# Mutating a minibinder against the toxin RelE

The target was the bacterial addiction module toxin RelE.

Target sequence: MRLRWTTPALRDFEELGDDIARENPAAAARVVTNMFDRTELLAKHPHVGRPGRVPGTRELVVTGTPYIIPYRVCGDVVQILAVLHGSRRWRDSFK

Starting binder: MKKYSKEDKELFEKVVEAAKEANKKGEFLDIKDFEDHFDSIKEIFDDVTDELLKKAEKGEVDKEDIKIVLYRIKFIASYKKQNQ

Folding the sequences together gives this model.
Amino acid sequence: MRLRWTTPALRDFEELGDDIARENPAAAARVVTNMFDRTELLAKHPHVGRPGRVPGTRELVVTGTPYIIPYRVCGDVVQILAVLHGSRRWRDSFK
Amino acid sequence: MKKYSKEDKELFEKVVEAAKEANKKGEFLDIKDFEDHFDSIKEIFDDVTDELLKKAEKGEVDKEDIKIVLYRIKFIASYKKQNQ
């Protein structure tokens, strides 16, 4: 299958890399590389993610990180939609 | 140790500079000038990334060093977007 990145997803990735690098450059290199390589696998295994919170989407959980990658399978295209931090930390940020 | 032709290294340097500019704007890279050389440029990015990860295991990286990882992502994502 073909893999496509949306503009928001690419921006999410870049912001994530910069944010981690401010505190821990070595972790940034590993996490970002691992997450990107995991999305590349979706071209071969488009259904490996779990059903997403948004109907019609799936979510790739990146093992060993708090990050989730929503994606959509449309015909022969896997479309990467975003890169999200896990909901537990997001709720705490709202408070 | 030199693994790459002078031409391949020059193209890689040009891609890195173009990716820096695209990242400042949050945009995809225009890959028209590079698309015929995608495999060779990707190989250089993969090798540089592997070396960076080895240095990271030793704690020998800073935040500027990780930008090469972001440029690799920009290059690959842009190629896939534009090569239909």
């Amino acid at each position: 299958m073909r893999l496509r990145w949306t503009t928001p997803a690419l921006r999410d990735f870049e912001e994530l890399g910069d944010d981690i690098a401010r505190e821990n450059p070595a972790a940034a290199a590993r996490v970002v590389t691992n997450m990107f390589d995991r999305t590349e696998l979706l071209a071969k295994h488009p259904h490996v993610g779990r059903p997403g919170r948004v109907p019609g989407t799936r979510e790739l959980v990146v093992t060993g990180t708090p990050y989730i990658i929503p994606y959509r399978v449309c015909g022969d295209v896997v479309q990467i939609l975003a890169v999200l931090h896990g909901s537990r930390r997001w709720r705490d940020s709202f408070k | 140790m030199k693994k790459y032709s002078k031409e391949d290294k020059e193209l890689f340097e040009k891609v890195v500079e173009a990716a820096k500019e695209a990242n400042k704007k949050g945009e995809f890279l225009d890959i028209k000038d590079f698309e015929d050389h995608f495999d060779s440029i990707k190989e250089i990015f993969d090798d540089v990334t592997d070396e960076l990860l080895k240095k990271a295991e030793k704690g020998e990286v800073d935040k500027e060093d990780i930008k090469i990882v972001l440029y690799r992502i920009k290059f690959i994502a842009s190629y896939k977007k534009q090569n239909q």

Every structure here was computed, and every verdict on binding came from a prediction about the interface, not from a measurement.

## Round 1: p.Phe28Met

The p.Phe28Met variant scored below the starting design, which remained the template, the running best on which each variant was built. In a binder loop, Phe28 had rested against RelE's Trp5, Thr6, Thr7 and Leu10. With methionine, the binder could not be placed reliably. Methionine is hydrophobic too, but its flexible chain probably made a poor substitute for a broad, rigid ring.

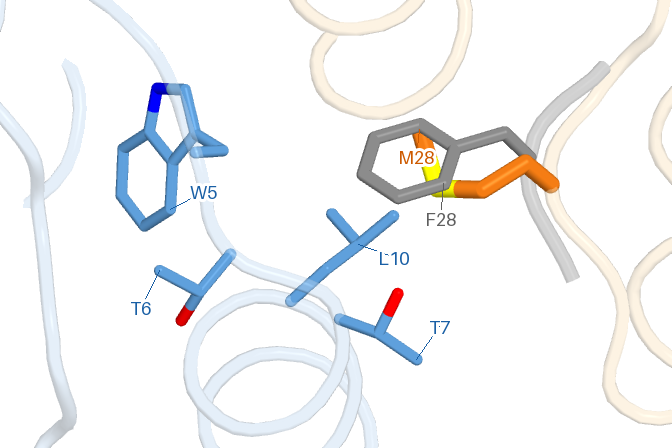
The p.Phe28Met variant laid onto the template's pose, with the old side chain in gray, the new one in orange, and RelE's Trp5, Thr6, Thr7 and Leu10 in blue. These views use one predicted model apiece and draw its polar contacts as dashes; the description keeps to bonds found in a majority of the models.

## Round 2: p.Lys74Asn

In the binder's third helix, p.Lys74Asn scored below the template. Lys74 had done two jobs, touching RelE's Leu10 and forming a salt bridge with its Glu14. The variant gave no dependable model of the complex. Short, neutral asparagine likely lacked both the reach for the leucine and the charge for the glutamate.

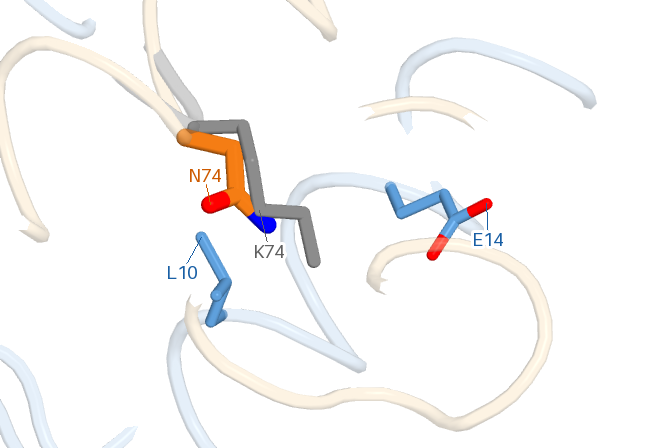
The p.Lys74Asn mutation beside RelE's Leu10 and Glu14.

## Round 3: p.Phe28Pro

With p.Phe28Pro, the design came in below the template. Its position on RelE became uncertain. Proline's small ring could hardly cover the target surface from Trp5 to Leu10 as phenylalanine had, and its constrained backbone may also have reshaped the loop.

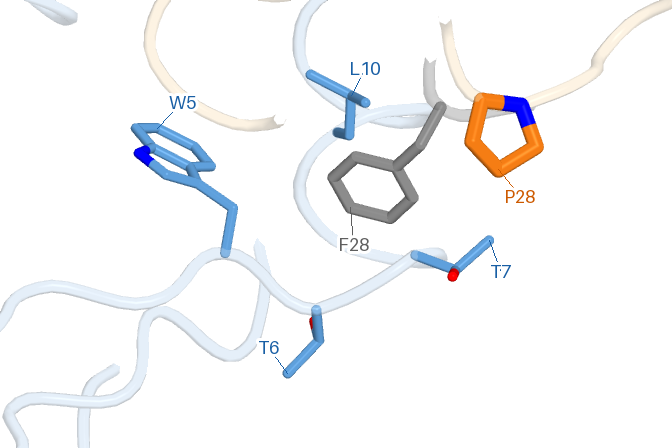
The p.Phe28Pro variant overlaid on the template's pose, with RelE's Trp5, Thr6, Thr7 and Leu10.

## Round 4: p.Arg72Tyr/p.Ile76Leu

The third-helix pair p.Arg72Tyr/p.Ile76Leu scored about level with the template and was not carried forward. Arg72 had formed a salt bridge with RelE's Asp37, whereas tyrosine found no lasting partner. Leu76 lay against the target's Phe36, as isoleucine had. This suggested that the bridge was dispensable and that either aliphatic residue suited position 76, although opposing effects could have cancelled.

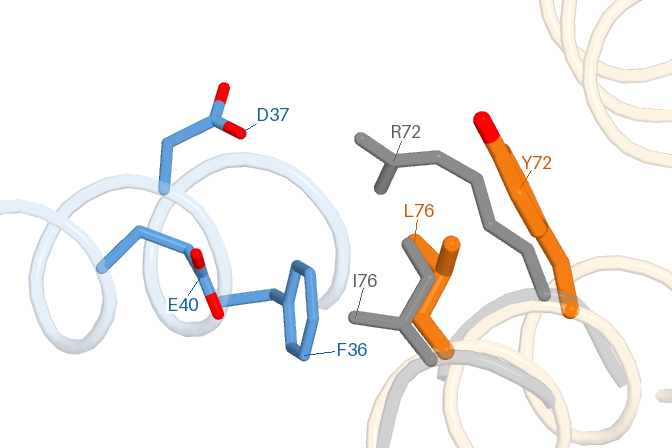
The p.Arg72Tyr/p.Ile76Leu mutations near RelE's Phe36, Asp37 and Glu40.

## Round 5: p.Asn23Asp

Introducing p.Asn23Asp into the binder's first helix put the score below the template's. Asn23 had only grazed RelE's Glu14, and the variant yielded no trustworthy pose. Aspartate is nearly the same shape as asparagine but carries a negative charge, so repulsion from that glutamate was a plausible cause.

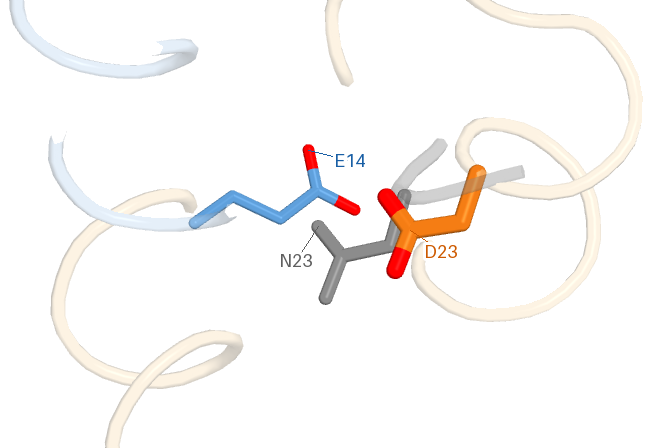
The p.Asn23Asp mutation next to RelE's Glu14.

## Round 6: p.Asp62Leu/p.Val69Asn

Together, p.Asp62Leu/p.Val69Asn scored below the template. The binder's loop residue Asp62 had just brushed RelE's Pro25, while Val69, in the third helix, had sat against the target's Val32. No clear binding arrangement emerged afterwards. A polar amide in a hydrophobic contact may have been costly, but neither mutation was tested alone.

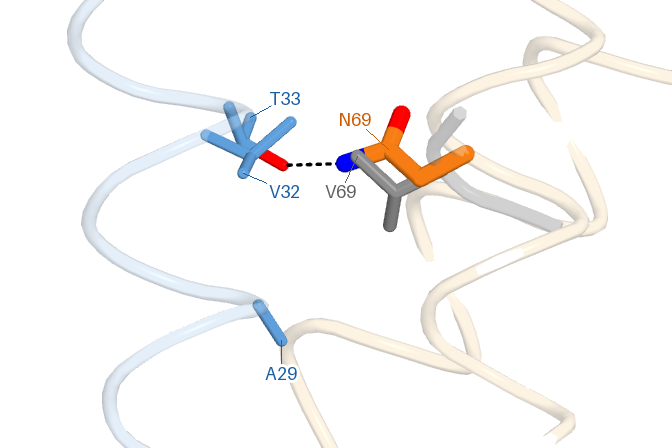
The p.Val69Asn mutation facing RelE's Ala29, Val32 and Thr33.

## Round 7: p.Phe28Arg

The score for p.Phe28Arg fell below the template's. A charged side chain replaced the ring beside RelE's Trp5 and Leu10, and the prediction no longer settled on a pose. Flexible, constrained and charged replacements had now all fallen short, pointing to a preference for an aromatic surface there.

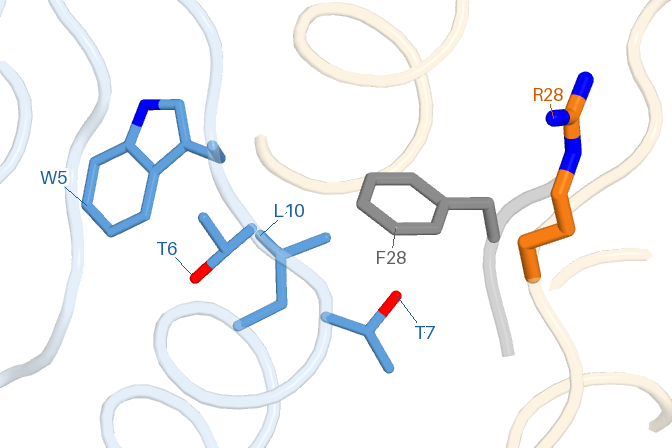
The p.Phe28Arg mutation with RelE's Trp5, Thr6, Thr7 and Leu10.

## Round 8: p.Ile66Ala

In the third helix, p.Ile66Ala scored far above the template and took its place. Ile66 had contacted RelE's Ala21, Pro25 and Ala29, of which alanine kept only Pro25. Elsewhere, the binder's Val69 picked up the target's Ala29 and its Asn23 settled against the target's Glu14, while its Lys63 let go of Ala21.

Less contact at the mutated position thus went with better predicted binding. Isoleucine branches right next to the backbone, and that shape may have kept the helix from seating comfortably.

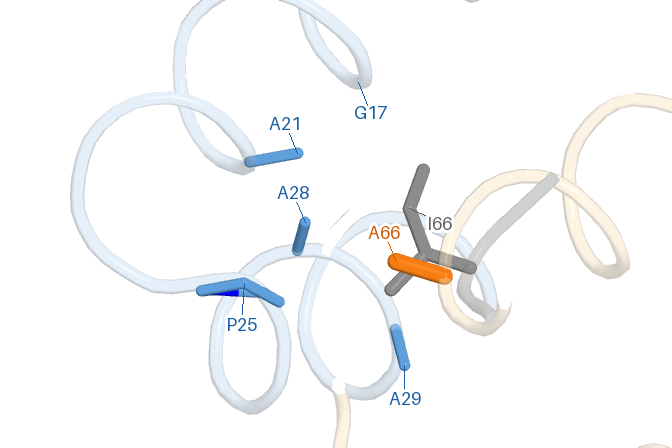
The p.Ile66Ala mutation among RelE's Gly17, Ala21, Pro25, Ala28 and Ala29.

## Round 9: p.Val61Phe

The p.Val61Phe variant landed far below the template, which now carried Ala66. From the loop before the third helix, Val61 had nestled against RelE's Pro25 and Ala26. Phenylalanine left the complex without a convincing model, possibly because the ring was too bulky for such a close approach.

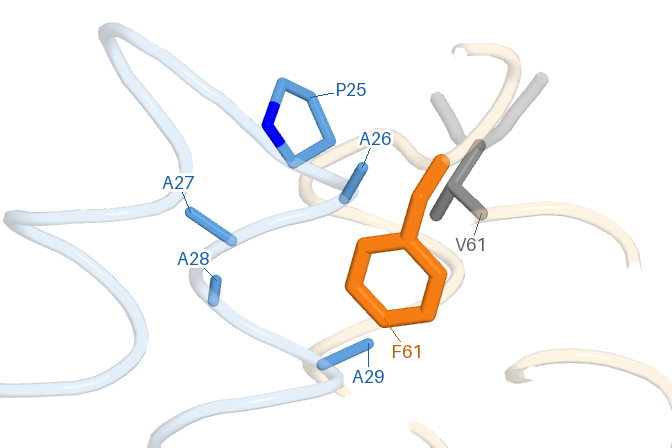
The p.Val61Phe variant laid onto the template's pose, beside RelE's Pro25 through Ala29.

## Round 10: p.Phe28Pro/p.Ala66Met

Combining p.Phe28Pro/p.Ala66Met sent the score far below the template's. In the template, Phe28 touched RelE's Thr6, Thr7 and Leu10, and Ala66 touched its Pro25. The variant was too uncertainly placed to show new contacts. Proline had already done harm alone in round 3, so this round could not establish methionine's share.

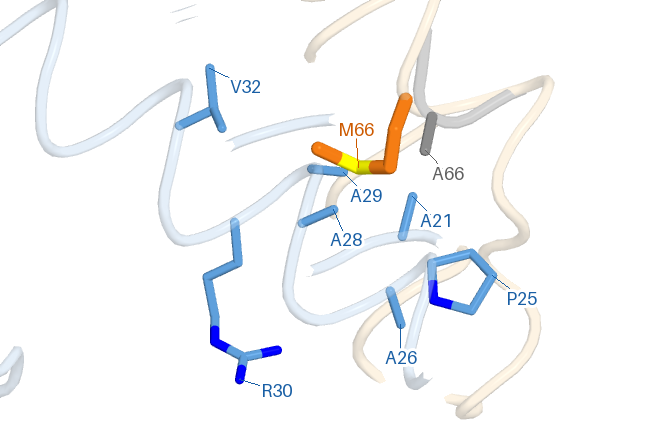
The p.Ala66Met mutation overlaid on the template's pose, near RelE residues including Ala21, Pro25, Ala29 and Val32.

## Round 11: p.Ala66Tyr

With p.Ala66Tyr, the binder scored above the template, and the mutation was kept. Where alanine had reached only Pro25, tyrosine spread across RelE's Gly17, Asp18, Ala21, Pro25 and Ala28. It also hydrogen-bonded to the backbone of Gly17 and Asp18 and to the Asp18 side chain. The binder's Lys63 gained a contact with the target's Arg22.

Size alone, then, had probably not been isoleucine's problem. Glycine and alanines leave a shallow surface, which seemed to suit a flat ring extending away from the binder's backbone.

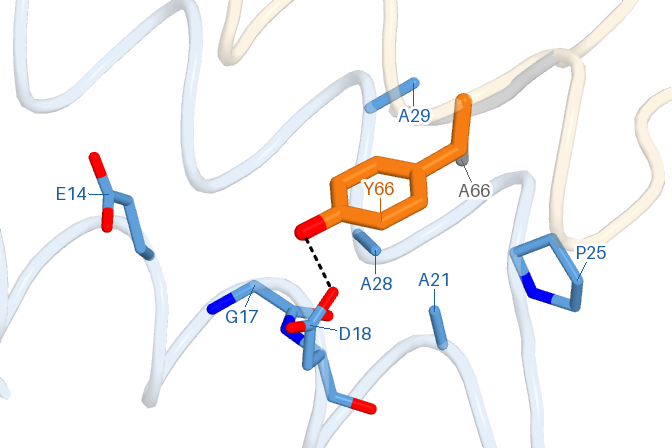
The p.Ala66Tyr mutation with RelE residues including Gly17, Asp18, Ala21, Pro25 and Ala28.

## Round 12: p.Tyr66Met

At the same position, p.Tyr66Met scored far below the new template. It removed the ring and hydroxyl that had engaged the target around Gly17 and Asp18, and no reliable pose remained. Since alanine had also outscored isoleucine here, the site appeared to care more about shape than about hydrophobic bulk.

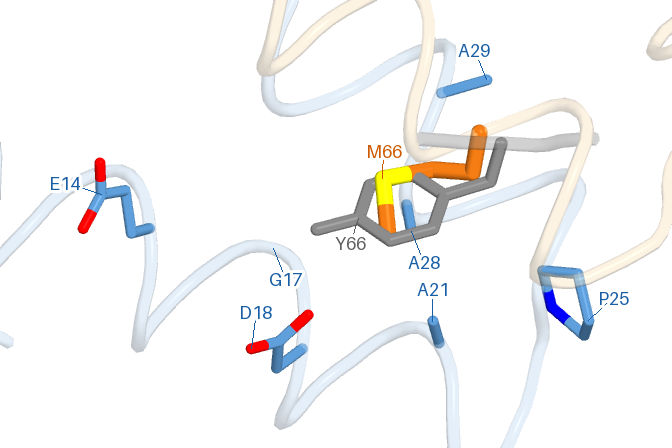
The p.Tyr66Met mutation near RelE residues including Gly17, Asp18, Ala21 and Pro25.

## Round 13: p.Asn23Tyr

The p.Asn23Tyr variant roughly tied with the template, so asparagine stayed. Tyrosine preserved the contact with RelE's Glu14 and added packing and a hydrogen bond with its Asp18. Meanwhile, the target's Leu10 traded the binder's Ala77 for Lys74 as a partner. The contacts did not explain why the additions brought no gain.

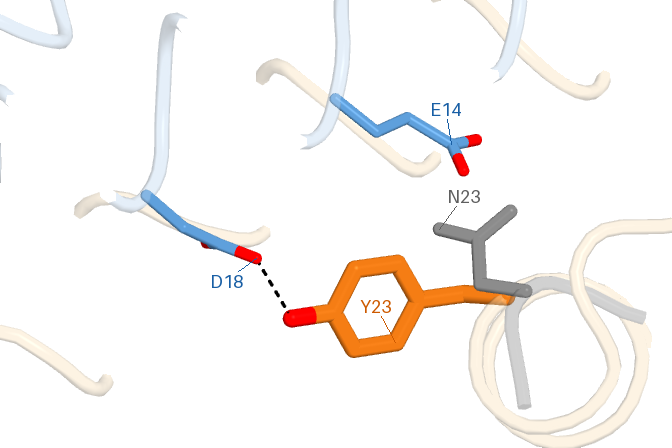
The p.Asn23Tyr mutation alongside RelE's Glu14 and Asp18.

## Round 14: p.Ala56Asp

In the second helix, p.Ala56Asp scored far below the template. Ala56 had tucked against RelE's Ala26 and made a backbone hydrogen bond with its Arg30. With aspartate, the binder had no well-defined placement. Although the nearby arginine offered an opposite charge, pushing a carboxylate into a snug nonpolar contact probably cost more than it returned.

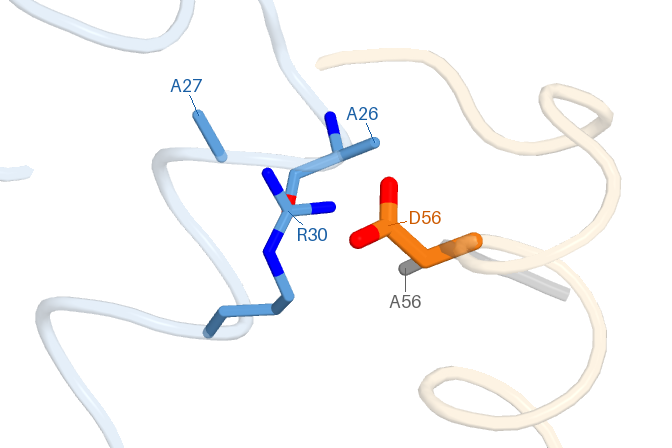
The p.Ala56Asp variant laid onto the template's pose, with RelE's Ala26, Ala27 and Arg30.

## Round 15: p.Asp62Ser/p.Lys80Arg

The pair p.Asp62Ser/p.Lys80Arg scored above the template, and both mutations were carried forward. Ser62 skimmed RelE's Pro25, as aspartate had. Late in the third helix, Arg80 kept lysine's salt bridge with the target's Glu40 but gave up a backbone hydrogen bond with its Arg4 and packing against its Trp5. The binder's Tyr66 also lost its hydrogen bonds while gaining contact with RelE's Ala29 and Val32.

Arginine's broad charged group may have paired better with glutamate, but neither mutation could be credited separately. Tyr66's hydrogen bonds were apparently not essential.

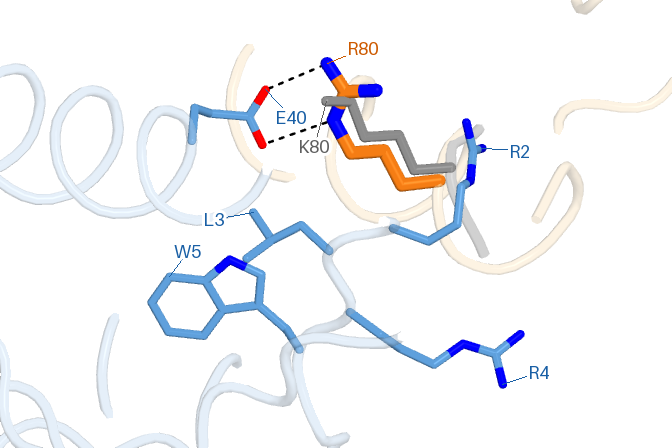
The p.Lys80Arg mutation with RelE's Arg2, Leu3, Arg4, Trp5 and Glu40.

## Round 16: p.Phe28Ile/p.Leu53Ile

With p.Phe28Ile/p.Leu53Ile, the score dropped below the template's, and neither mutation was kept. Ile28 held on to RelE's Thr7 but lost Trp5 and Leu10. In the second helix, Ile53 retained the target's Ala29 and exchanged Arg30 for Thr33. The binder's Tyr66 regained its hydrogen bonds but left Ala29, and its Val69 lost both Ala29 and Val32. Thinner hydrophobic packing was the likely cause, though either mutation could have been responsible.

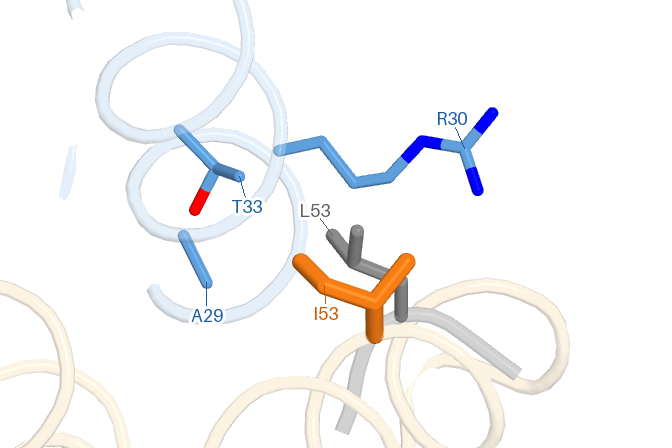
The p.Leu53Ile mutation beside RelE's Ala29, Arg30 and Thr33.

## The resulting design: p.Asp62Ser/p.Ile66Tyr/p.Lys80Arg

The best design came from round 15. It scored far above the starting binder, and its interface was predicted with confidence.

Final binder: MKKYSKEDKELFEKVVEAAKEANKKGEFLDIKDFEDHFDSIKEIFDDVTDELLKKAEKGEVSKEDYKIVLYRIKFIASYRKQNQ

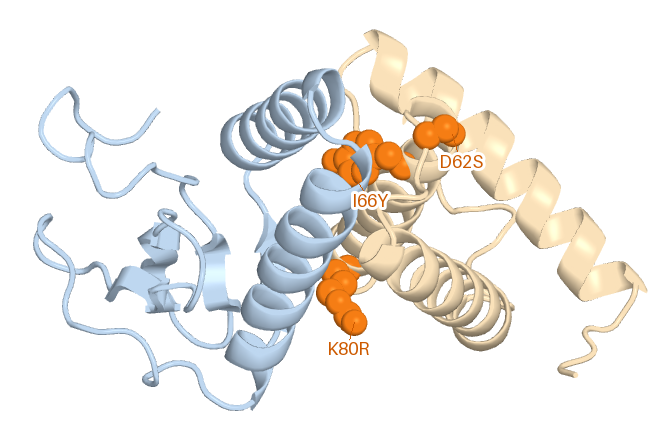
The final complex, with RelE in pale blue, the binder in pale orange, and the p.Asp62Ser/p.Ile66Tyr/p.Lys80Arg side chains as orange spheres.

## What RelE wanted from a binder

The predictions favored two aromatic anchors. At binder position 28, phenylalanine against RelE's Trp5, Thr7 and Leu10 beat methionine, proline and arginine. At position 66, tyrosine did best, covering the target's Gly17, Ala21, Ala28, Ala29 and Val32. Alanine was a workable alternative there, while isoleucine and methionine fared poorly.

Around these anchors, the models favored compact nonpolar residues: Ala56 and Val61 against RelE's Ala26, and Leu52, Leu53 and Val69 against its Ala29. The binder's Ile73 and Ile76 covered the target's Phe36. Of these, only positions 56 and 61 were tested alone, and they argued against aspartate at the former and a large ring at the latter.

Near RelE's acidic residues, the predictions favored positive charge, with Lys74 facing the target's Glu14 and Arg80 facing its Glu40, while Arg72's bridge to Asp37 seemed more negotiable. Around Glu14, the things to avoid were a short, neutral side chain at binder position 74 and a negative charge at position 23.